# Mutating a minibinder against a bacterial peptidoglycan-binding protein

An aspartate sits on one of this target's strands, offering its negative charge amid serines, histidines and proline-bearing loops. The target is a bacterial peptidoglycan-binding domain-containing protein, possibly a single domain of it, and the binder is an 85-residue minibinder. Nothing here is measured: the structures and all effects on binding are model predictions.

Target sequence: MADKNLSGLAWFKANQSKYPNSNKISALASGFKTSVQAFEKALKAAGATIIVSSTKRNKSRAYIMRYAWDVANKKTAPDKVPKITGVDINWDHGDAAKSIKAAKEMIGSSGFNIAYKPSLTSRHIEGKAIDWTIKWNKELKIKDKKGKEVVIKSSPKSGQNKELHAVGKTYGVVKLASDPPHWSTDGR

Starting binder: MLVTEETMEAARRFARNLRAYGPVRIYRGRDRAAVVARLVRDGIRMYNVYVLNARGELEAHVQYEAHEVEALEEFLRKRGVVEIN

This is the structural model for those sequences.
């Protein structure tokens, strides 16, 4: 078959970079974006260093990873994978064994190297999460959403600081304790 | 400004908070240090890469998926850092 869009390792190598995630606050969903911008302004005014590493996760990228995993693990038949606009991939090699083998290559160590079933939805996919690293020196004098000054003298002097998490919550930017850079609308 | 033992102690403190979430590697160069933390998020193996200047201050944080190891290695190489144990 001369289909250049057939799934597999060649497709991965040629196409995976076409679906980048974002690290821009401008990519966040409008309500959360406003919350993050307000918290960012307060952090900057207090003299903190902020580096954003991730915001919106690309839905097309999530789709590719999830269905490569589903086909490889026989959870979705190659000819039953739903199509989405903007992702030119043919999961069906005309033979189930060939299709499954191609998907296994995509999720394996030469491809995405997927550990377990990826989700099609998450706070990052919804634009409702931000990965950022926040650091400061000495103490942080920061205003919460109500305009009250909070003086943070405790360690660590970073986004892992529990007093800072309380301040962020007033802005609607909630820390996920189990994921070091991750904050979201609800801590998930 | 050159990396000192104080720089590296700052990098080790930074790394200590990350070890609960997966393997962490520390890198030293002439004028900066780096910390690379592996984690799995939503099935995706990935790396958080942090760069500290010689004063121990954070100057970069980038994320790479596991298949992007060559880009990660190039990022570190351009900054002149090598892994230490």
């Amino acid at each position: 078959m001369a289909d250049k869009n057939l799934s597999g390792l060649a497709w991965f190598k040629a196409n995976q970079s076409k679906y980048p995630n974002s690290n821009k606050i401008s990519a966040l969903a409008s309500g959360f974006k406003t919350s993050v911008q307000a918290f960012e302004k307060a952090l900057k005014a207090a003299g903190a260093t902020i580096i954003v590493s991730s915001t919106k996760r690309n839905k097309s990228r999530a789709y590719i990873m999830r269905y490569a995993w589903d086909v490889a693990n026989k959870k979705t038949a190659p000819d039953k994978v739903p199509k989405i606009t903007g992702v030119d991939i043919n999961w069906d090699h005309g033979d189930a064994a060939k299709s499954i083998k191609a998907a296994k290559e995509m999720i394996g160590s030469s491809g995405f190297n997927i550990a377990y079933k990826p989700s099609l939805t998450s706070r990052h996919i919804e634009g409702k999460a931000i990965d950022w690293t926040i650091k400061w020196n000495k103490e942080l004098k920061i205003k919460d959403k109500k305009g009250k000054e909070v003086v943070i003298k405790s360690s660590p002097k970073s986004g892992q600081n529990k007093e800072l998490h309380a301040v962020g919550k007033t802005y609607g930017v909630v820390k996920l304790a189990s994921d070091p850079p991750h904050w979201s609308t609800d801590g998930r | 400004m050159l990396v000192t033992e104080e720089t590296m102690e700052a990098a080790r403190r930074f790394a200590r908070n990350l070890r609960a979430y997966g393997p962490v590697r520390i890198y030293r160069g002439r004028d900066r240090a780096a910390v690379v933390a592996r984690l799995v998020r939503d099935g995706i193996r990935m790396y958080n890469v942090y760069v500290l200047n010689a004063r121990g201050e954070l100057e970069a944080h980038v994320q790479y998926e596991a298949h992007e190891v060559e880009a990660l290695e190039e990022f570190l190489r351009k900054r002149g850092v090598v892994e230490i144990n």

That aspartate is target D131, which initially forms a salt bridge with binder R41 and a hydrogen bond with binder Q63. Each candidate mutates the baseline, the best design so far, and its mutations carry forward only if it improves on that baseline.

## F to Y at position 14, H to T at position 61

What comes of an added hydroxyl on the first helix and a smaller residue on the fourth strand? The pair is computed to be unfavorable. Binder F14 rests against target T133 and K135, whereas tyrosine finds no lasting partner. Threonine keeps the histidine's hydrogen bond to target T133 but gives up I51, S53 and P181. Either loss could be responsible.

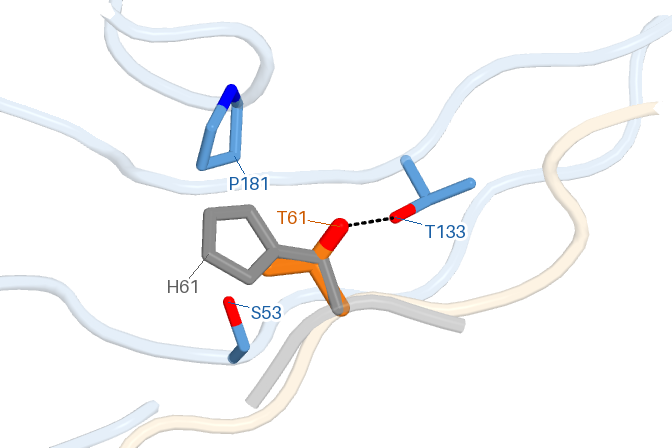
H to T at position 61, with the old binder overlaid on the new pose: old side chain gray, new one orange, and target S53, T133 and P181 blue. These views use one predicted model apiece and draw its polar contacts as dashes; the text counts only contacts that most of the models share.

## G to I at position 43

How does a branched side chain fare in this loop? It is computed to be strongly unfavorable. Binder G43 makes a backbone-to-backbone hydrogen bond with target A115. The isoleucine candidate cannot be placed reliably, so its contacts offer no explanation.

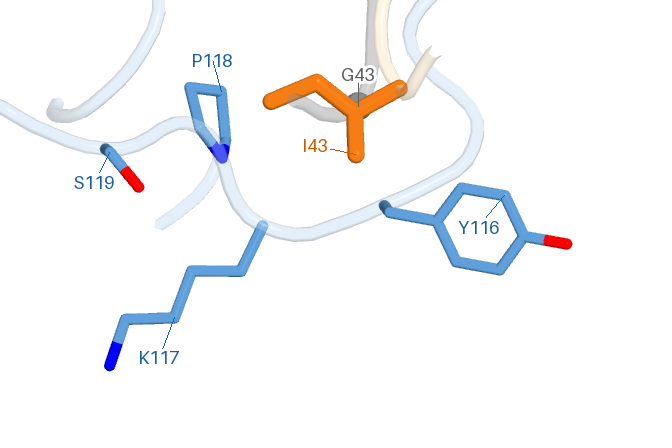
G to I at position 43, with target Y116, K117, P118 and S119.

## G to D at position 43

What about aspartate here? This too is computed to be strongly unfavorable. It touches target Y116 and hydrogen-bonds to S119, but the backbone bond to A115 disappears. Both substitutions suggest that the loop needs glycine's small size or backbone freedom.

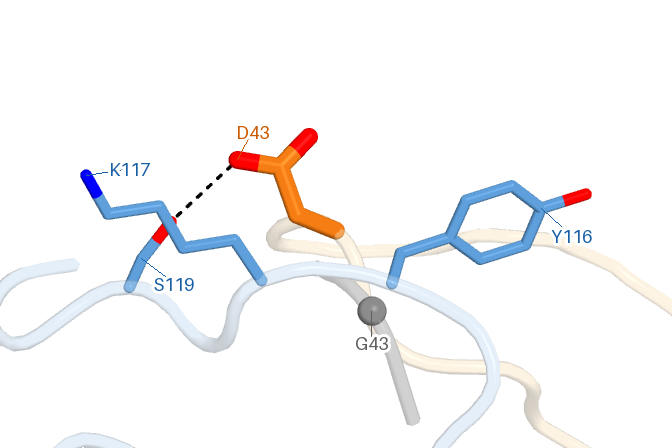
G to D at position 43, with target Y116, K117 and S119.

## D to W at position 42, H to S at position 61

What if one side chain grows while another shrinks? The combination is computed to be highly unfavorable. Tryptophan lies against target R57 and H124 instead of S119. Serine retains only target I51, losing the histidine's hydrogen bonds. The two effects cannot be separated.

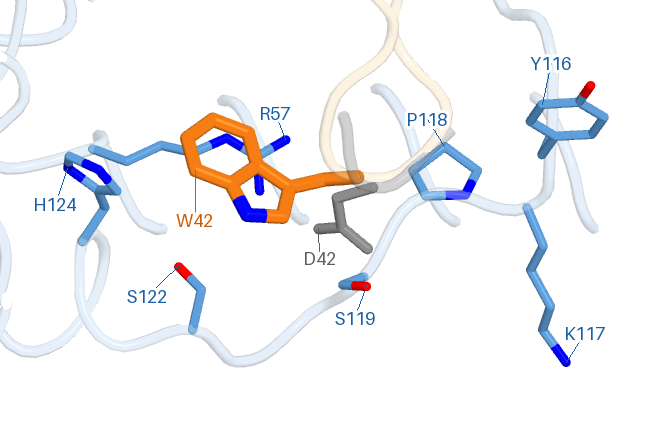
D to W at position 42, with target residues including R57, S119 and H124.

## L to V at position 58, E to N at position 59

Do shorter side chains suit the start of the fourth strand? Together they are computed to be strongly unfavorable. Binder L58 spans target I51, T133 and K135, while valine only grazes K135. Binder position 59 has little contact to lose, so the missing leucine packing is a plausible cause, though it is not tested alone.

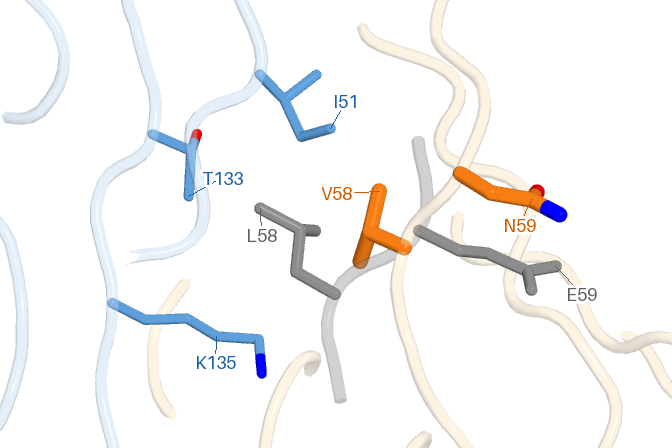
L to V at position 58 and E to N at position 59, with target I51, T133 and K135.

## Y to F at position 21, A to V at position 60

How do two more hydrophobic residues fare? This candidate is computed to be highly unfavorable, and its pose is uncertain. Phenylalanine lacks the hydroxyl with which binder Y21 bonds to the backbone of target A177. Valine adds bulk where binder A60 brushes target I51. Either could matter.

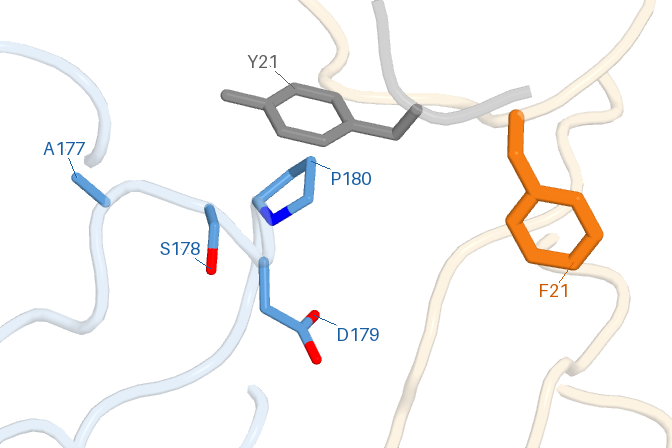
Y to F at position 21, overlaid on the earlier design's pose, with target A177, S178, D179 and P180.

## R to K at position 41, Q to R at position 63

Does the target's acidic patch welcome more positive charge? The pair is computed to be strongly unfavorable. Lysine preserves the salt bridges to target D131 and D179, and the new arginine also pairs with D131. However, binder D42, I44 and R45 lose contacts with target S119, P118 and N113, respectively. Accommodating the new side chains may disturb that neighboring stretch.

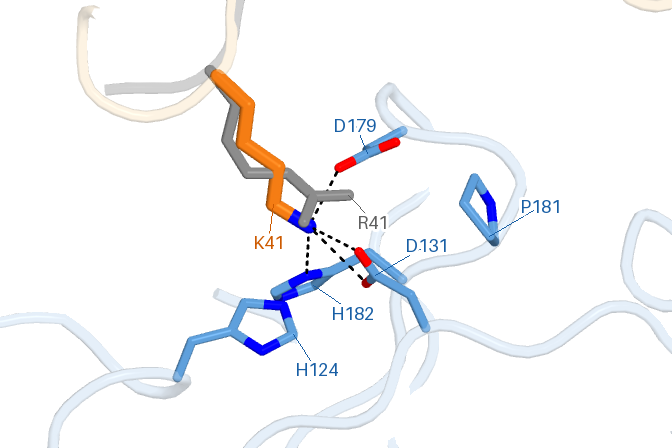
R to K at position 41, with target H124, D131, D179, P181 and H182.

## Y to R at position 21

Can arginine stand in for tyrosine? The swap is computed to be unfavorable. Tyrosine lies against target S178 and P180 and bonds to A177, while arginine only skims S178. A flat ring probably fits this proline-containing loop better than a flexible chain.

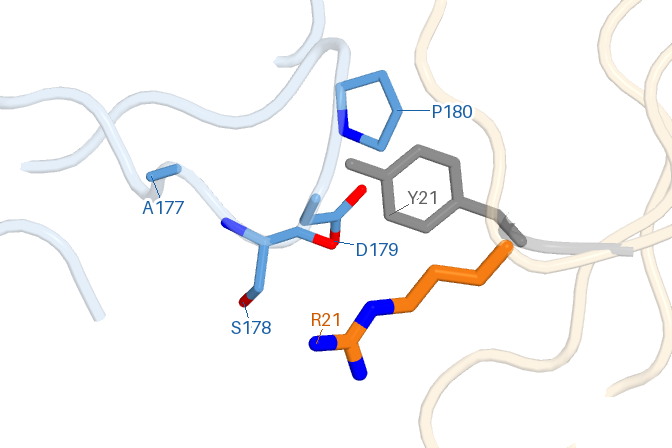
Y to R at position 21, with target A177, S178, D179 and P180.

## Q to E at position 63

What happens when an amide becomes an acid? The mutation is computed to be strongly unfavorable. Glutamate gains a salt bridge to target R57, but puts negative charge beside D131, glutamine's hydrogen-bond partner. The binder shifts on the target, plausibly through repulsion.

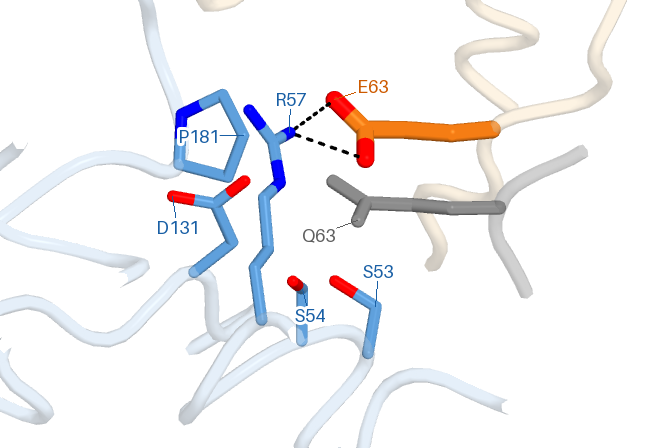
Q to E at position 63, with target S53, S54, R57, D131 and P181.

## H to Y at position 61

Does a larger ring suit this strand? Tyrosine is computed to be highly unfavorable. It still meets target S53 and P181, but loses I51 and the hydrogen bonds to S53 and T133. Binder F14, Y50 and L58 also lose contacts. Histidine seems to combine the size and bonding geometry this spot needs.

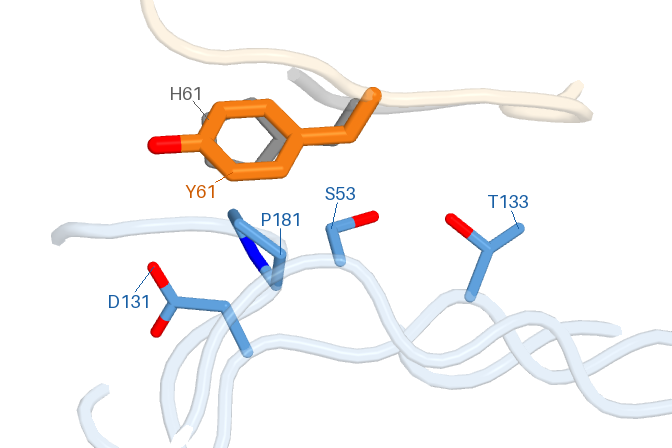
H to Y at position 61, with the old binder overlaid on the new pose, beside target S53, D131, T133 and P181.

## Q to K at position 63

What does a positive charge do here on its own? It is computed to be strongly unfavorable. Lysine forms a salt bridge with target D131, but no longer touches S53, and binder I44 loses target P118. With both charges faring poorly, a neutral amide appears to fit better.

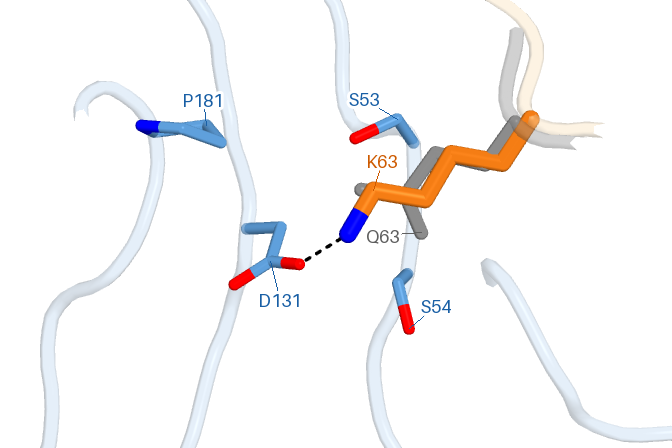
Q to K at position 63, with target S53, S54, D131 and P181.

## L to I at position 39

Does moving a side chain's branch point matter? The change is computed to be unfavorable. Leucine's faint contact with target D179 vanishes, and binder Q63 stops resting against target S53. These small differences do not clearly explain the result.

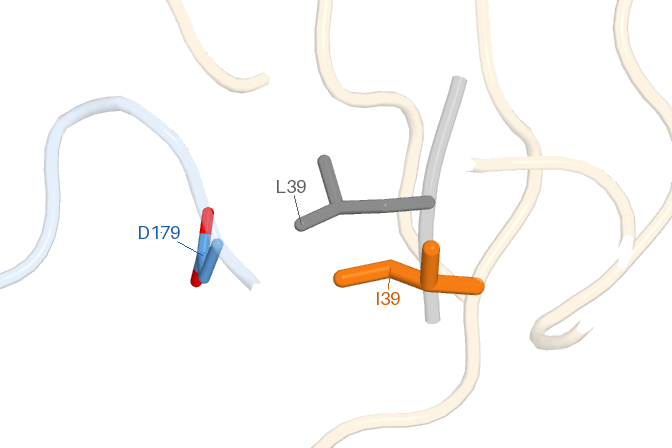
L to I at position 39, with target D179.

## D to E at position 31, A to R at position 37

What comes of lengthening a loop residue and a second-strand residue? The pair is computed to be favorable and becomes the baseline. Neither original residue steadily touches the target. Arginine now reaches target D179 for a salt bridge and lies against P180, while binder E31 stays out of contact. Arginine is the likelier contributor, although no candidate isolates it.

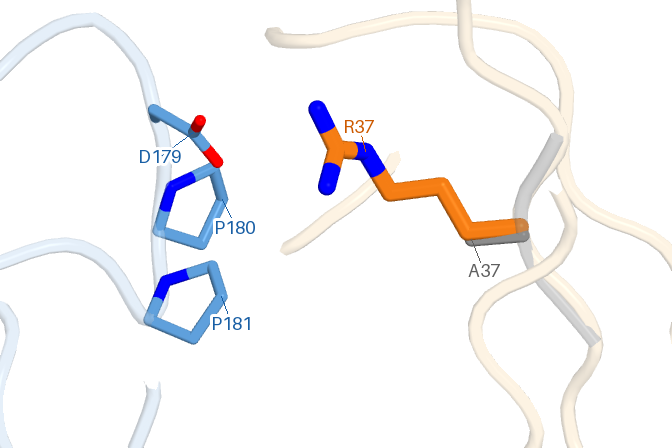
A to R at position 37, with target D179, P180 and P181.

## N to E at position 17

How does a longer, acidic residue fare on the first helix? It is computed to be favorable, and joins the baseline. Binder N17 has only a backbone hydrogen bond with target Q160. Glutamate bonds to both S158 and Q160 and rests against P156, probably thanks to its extra reach. Elsewhere, binder D42 trades a salt bridge with target R57 for hydrogen bonds to S119.

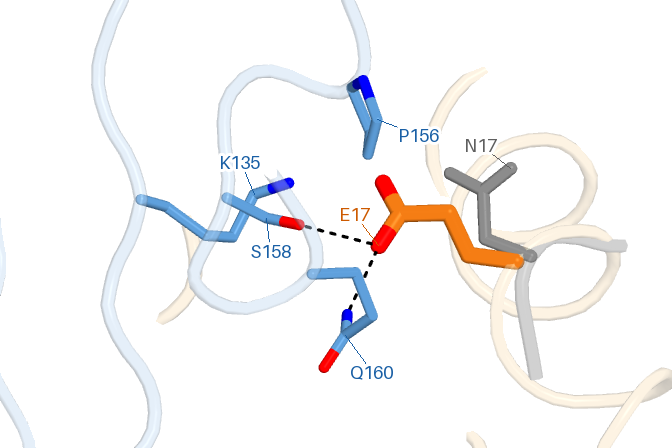
N to E at position 17, with target K135, P156, S158 and Q160.

## R to W at position 45

Can an aromatic ring take this arginine's place? The replacement is computed to be unfavorable. Tryptophan keeps contact with target A115 but drops the hydrogen bonds to the side chain and backbone of N113. Packing alone apparently does not compensate.

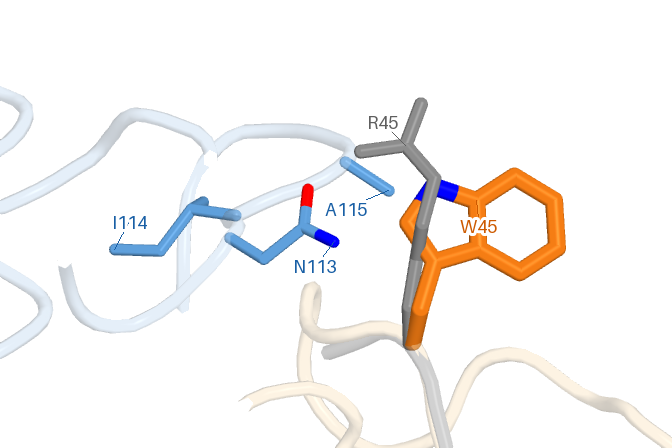
R to W at position 45, with target N113, I114 and A115.

## E to R at position 73

What does reversing a charge on the second helix do? It is computed to be roughly neutral, so the baseline keeps glutamate. Neither side chain has a lasting contact with the target.

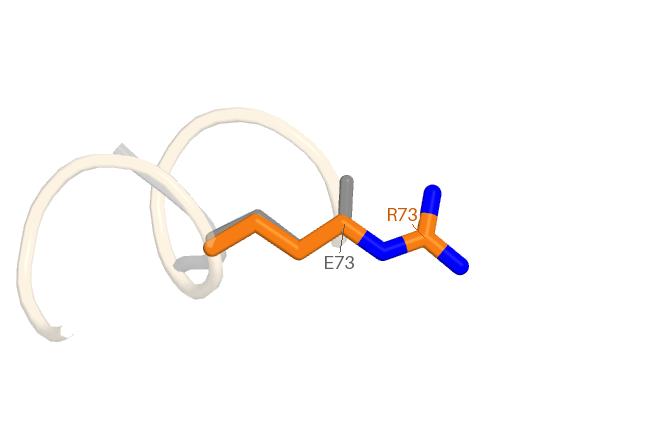
E to R at position 73, with no target residue close enough to draw.

## What this target wants from a binder

The best design carries D to E at position 31, A to R at position 37 and N to E at position 17. It is computed to be far more favorable than the start, with a confidently predicted interface.

Final binder: MLVTEETMEAARRFARELRAYGPVRIYRGRERAAVVRRLVRDGIRMYNVYVLNARGELEAHVQYEAHEVEALEEFLRKRGVVEIN

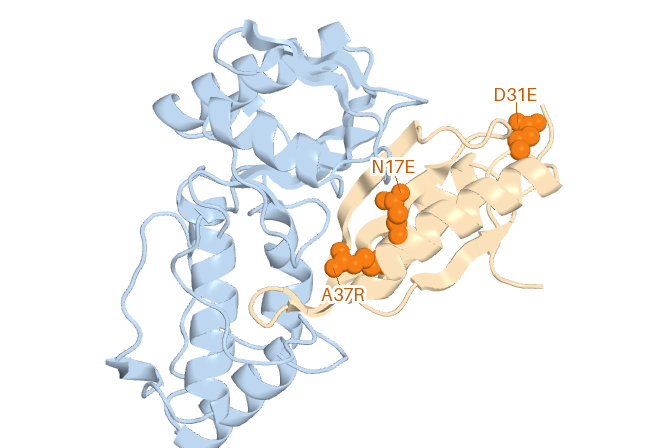
The final complex, with the target pale blue, the binder pale orange and the mutated side chains as orange spheres.

Around the target's aspartates, the predictions favor binder R41 bridging D131 and D179, with a neutral Q63 hydrogen-bonding to target S53 and D131. Along the target's strands, they favor binder H61 for packing and hydrogen bonds, apparently supported by hydrophobic F14 and L58.

Against the target's loops, they favor glycine at binder position 43 for backbone pairing with target A115, arginine at 45 for target N113, tyrosine at 21 for target S178 and P180, and glutamate at 17 for target S158 and Q160. Arginine at 37 probably helps too, though the final model retains its contact with target P180 without the salt bridge.

The predictions argue against a side chain at binder position 43, a charge at 63, a larger ring at 61, and giving up the hydrogen bonds at 45. A new salt bridge is not enough by itself: the favored candidates add contacts from underused positions while keeping the central side chains in place.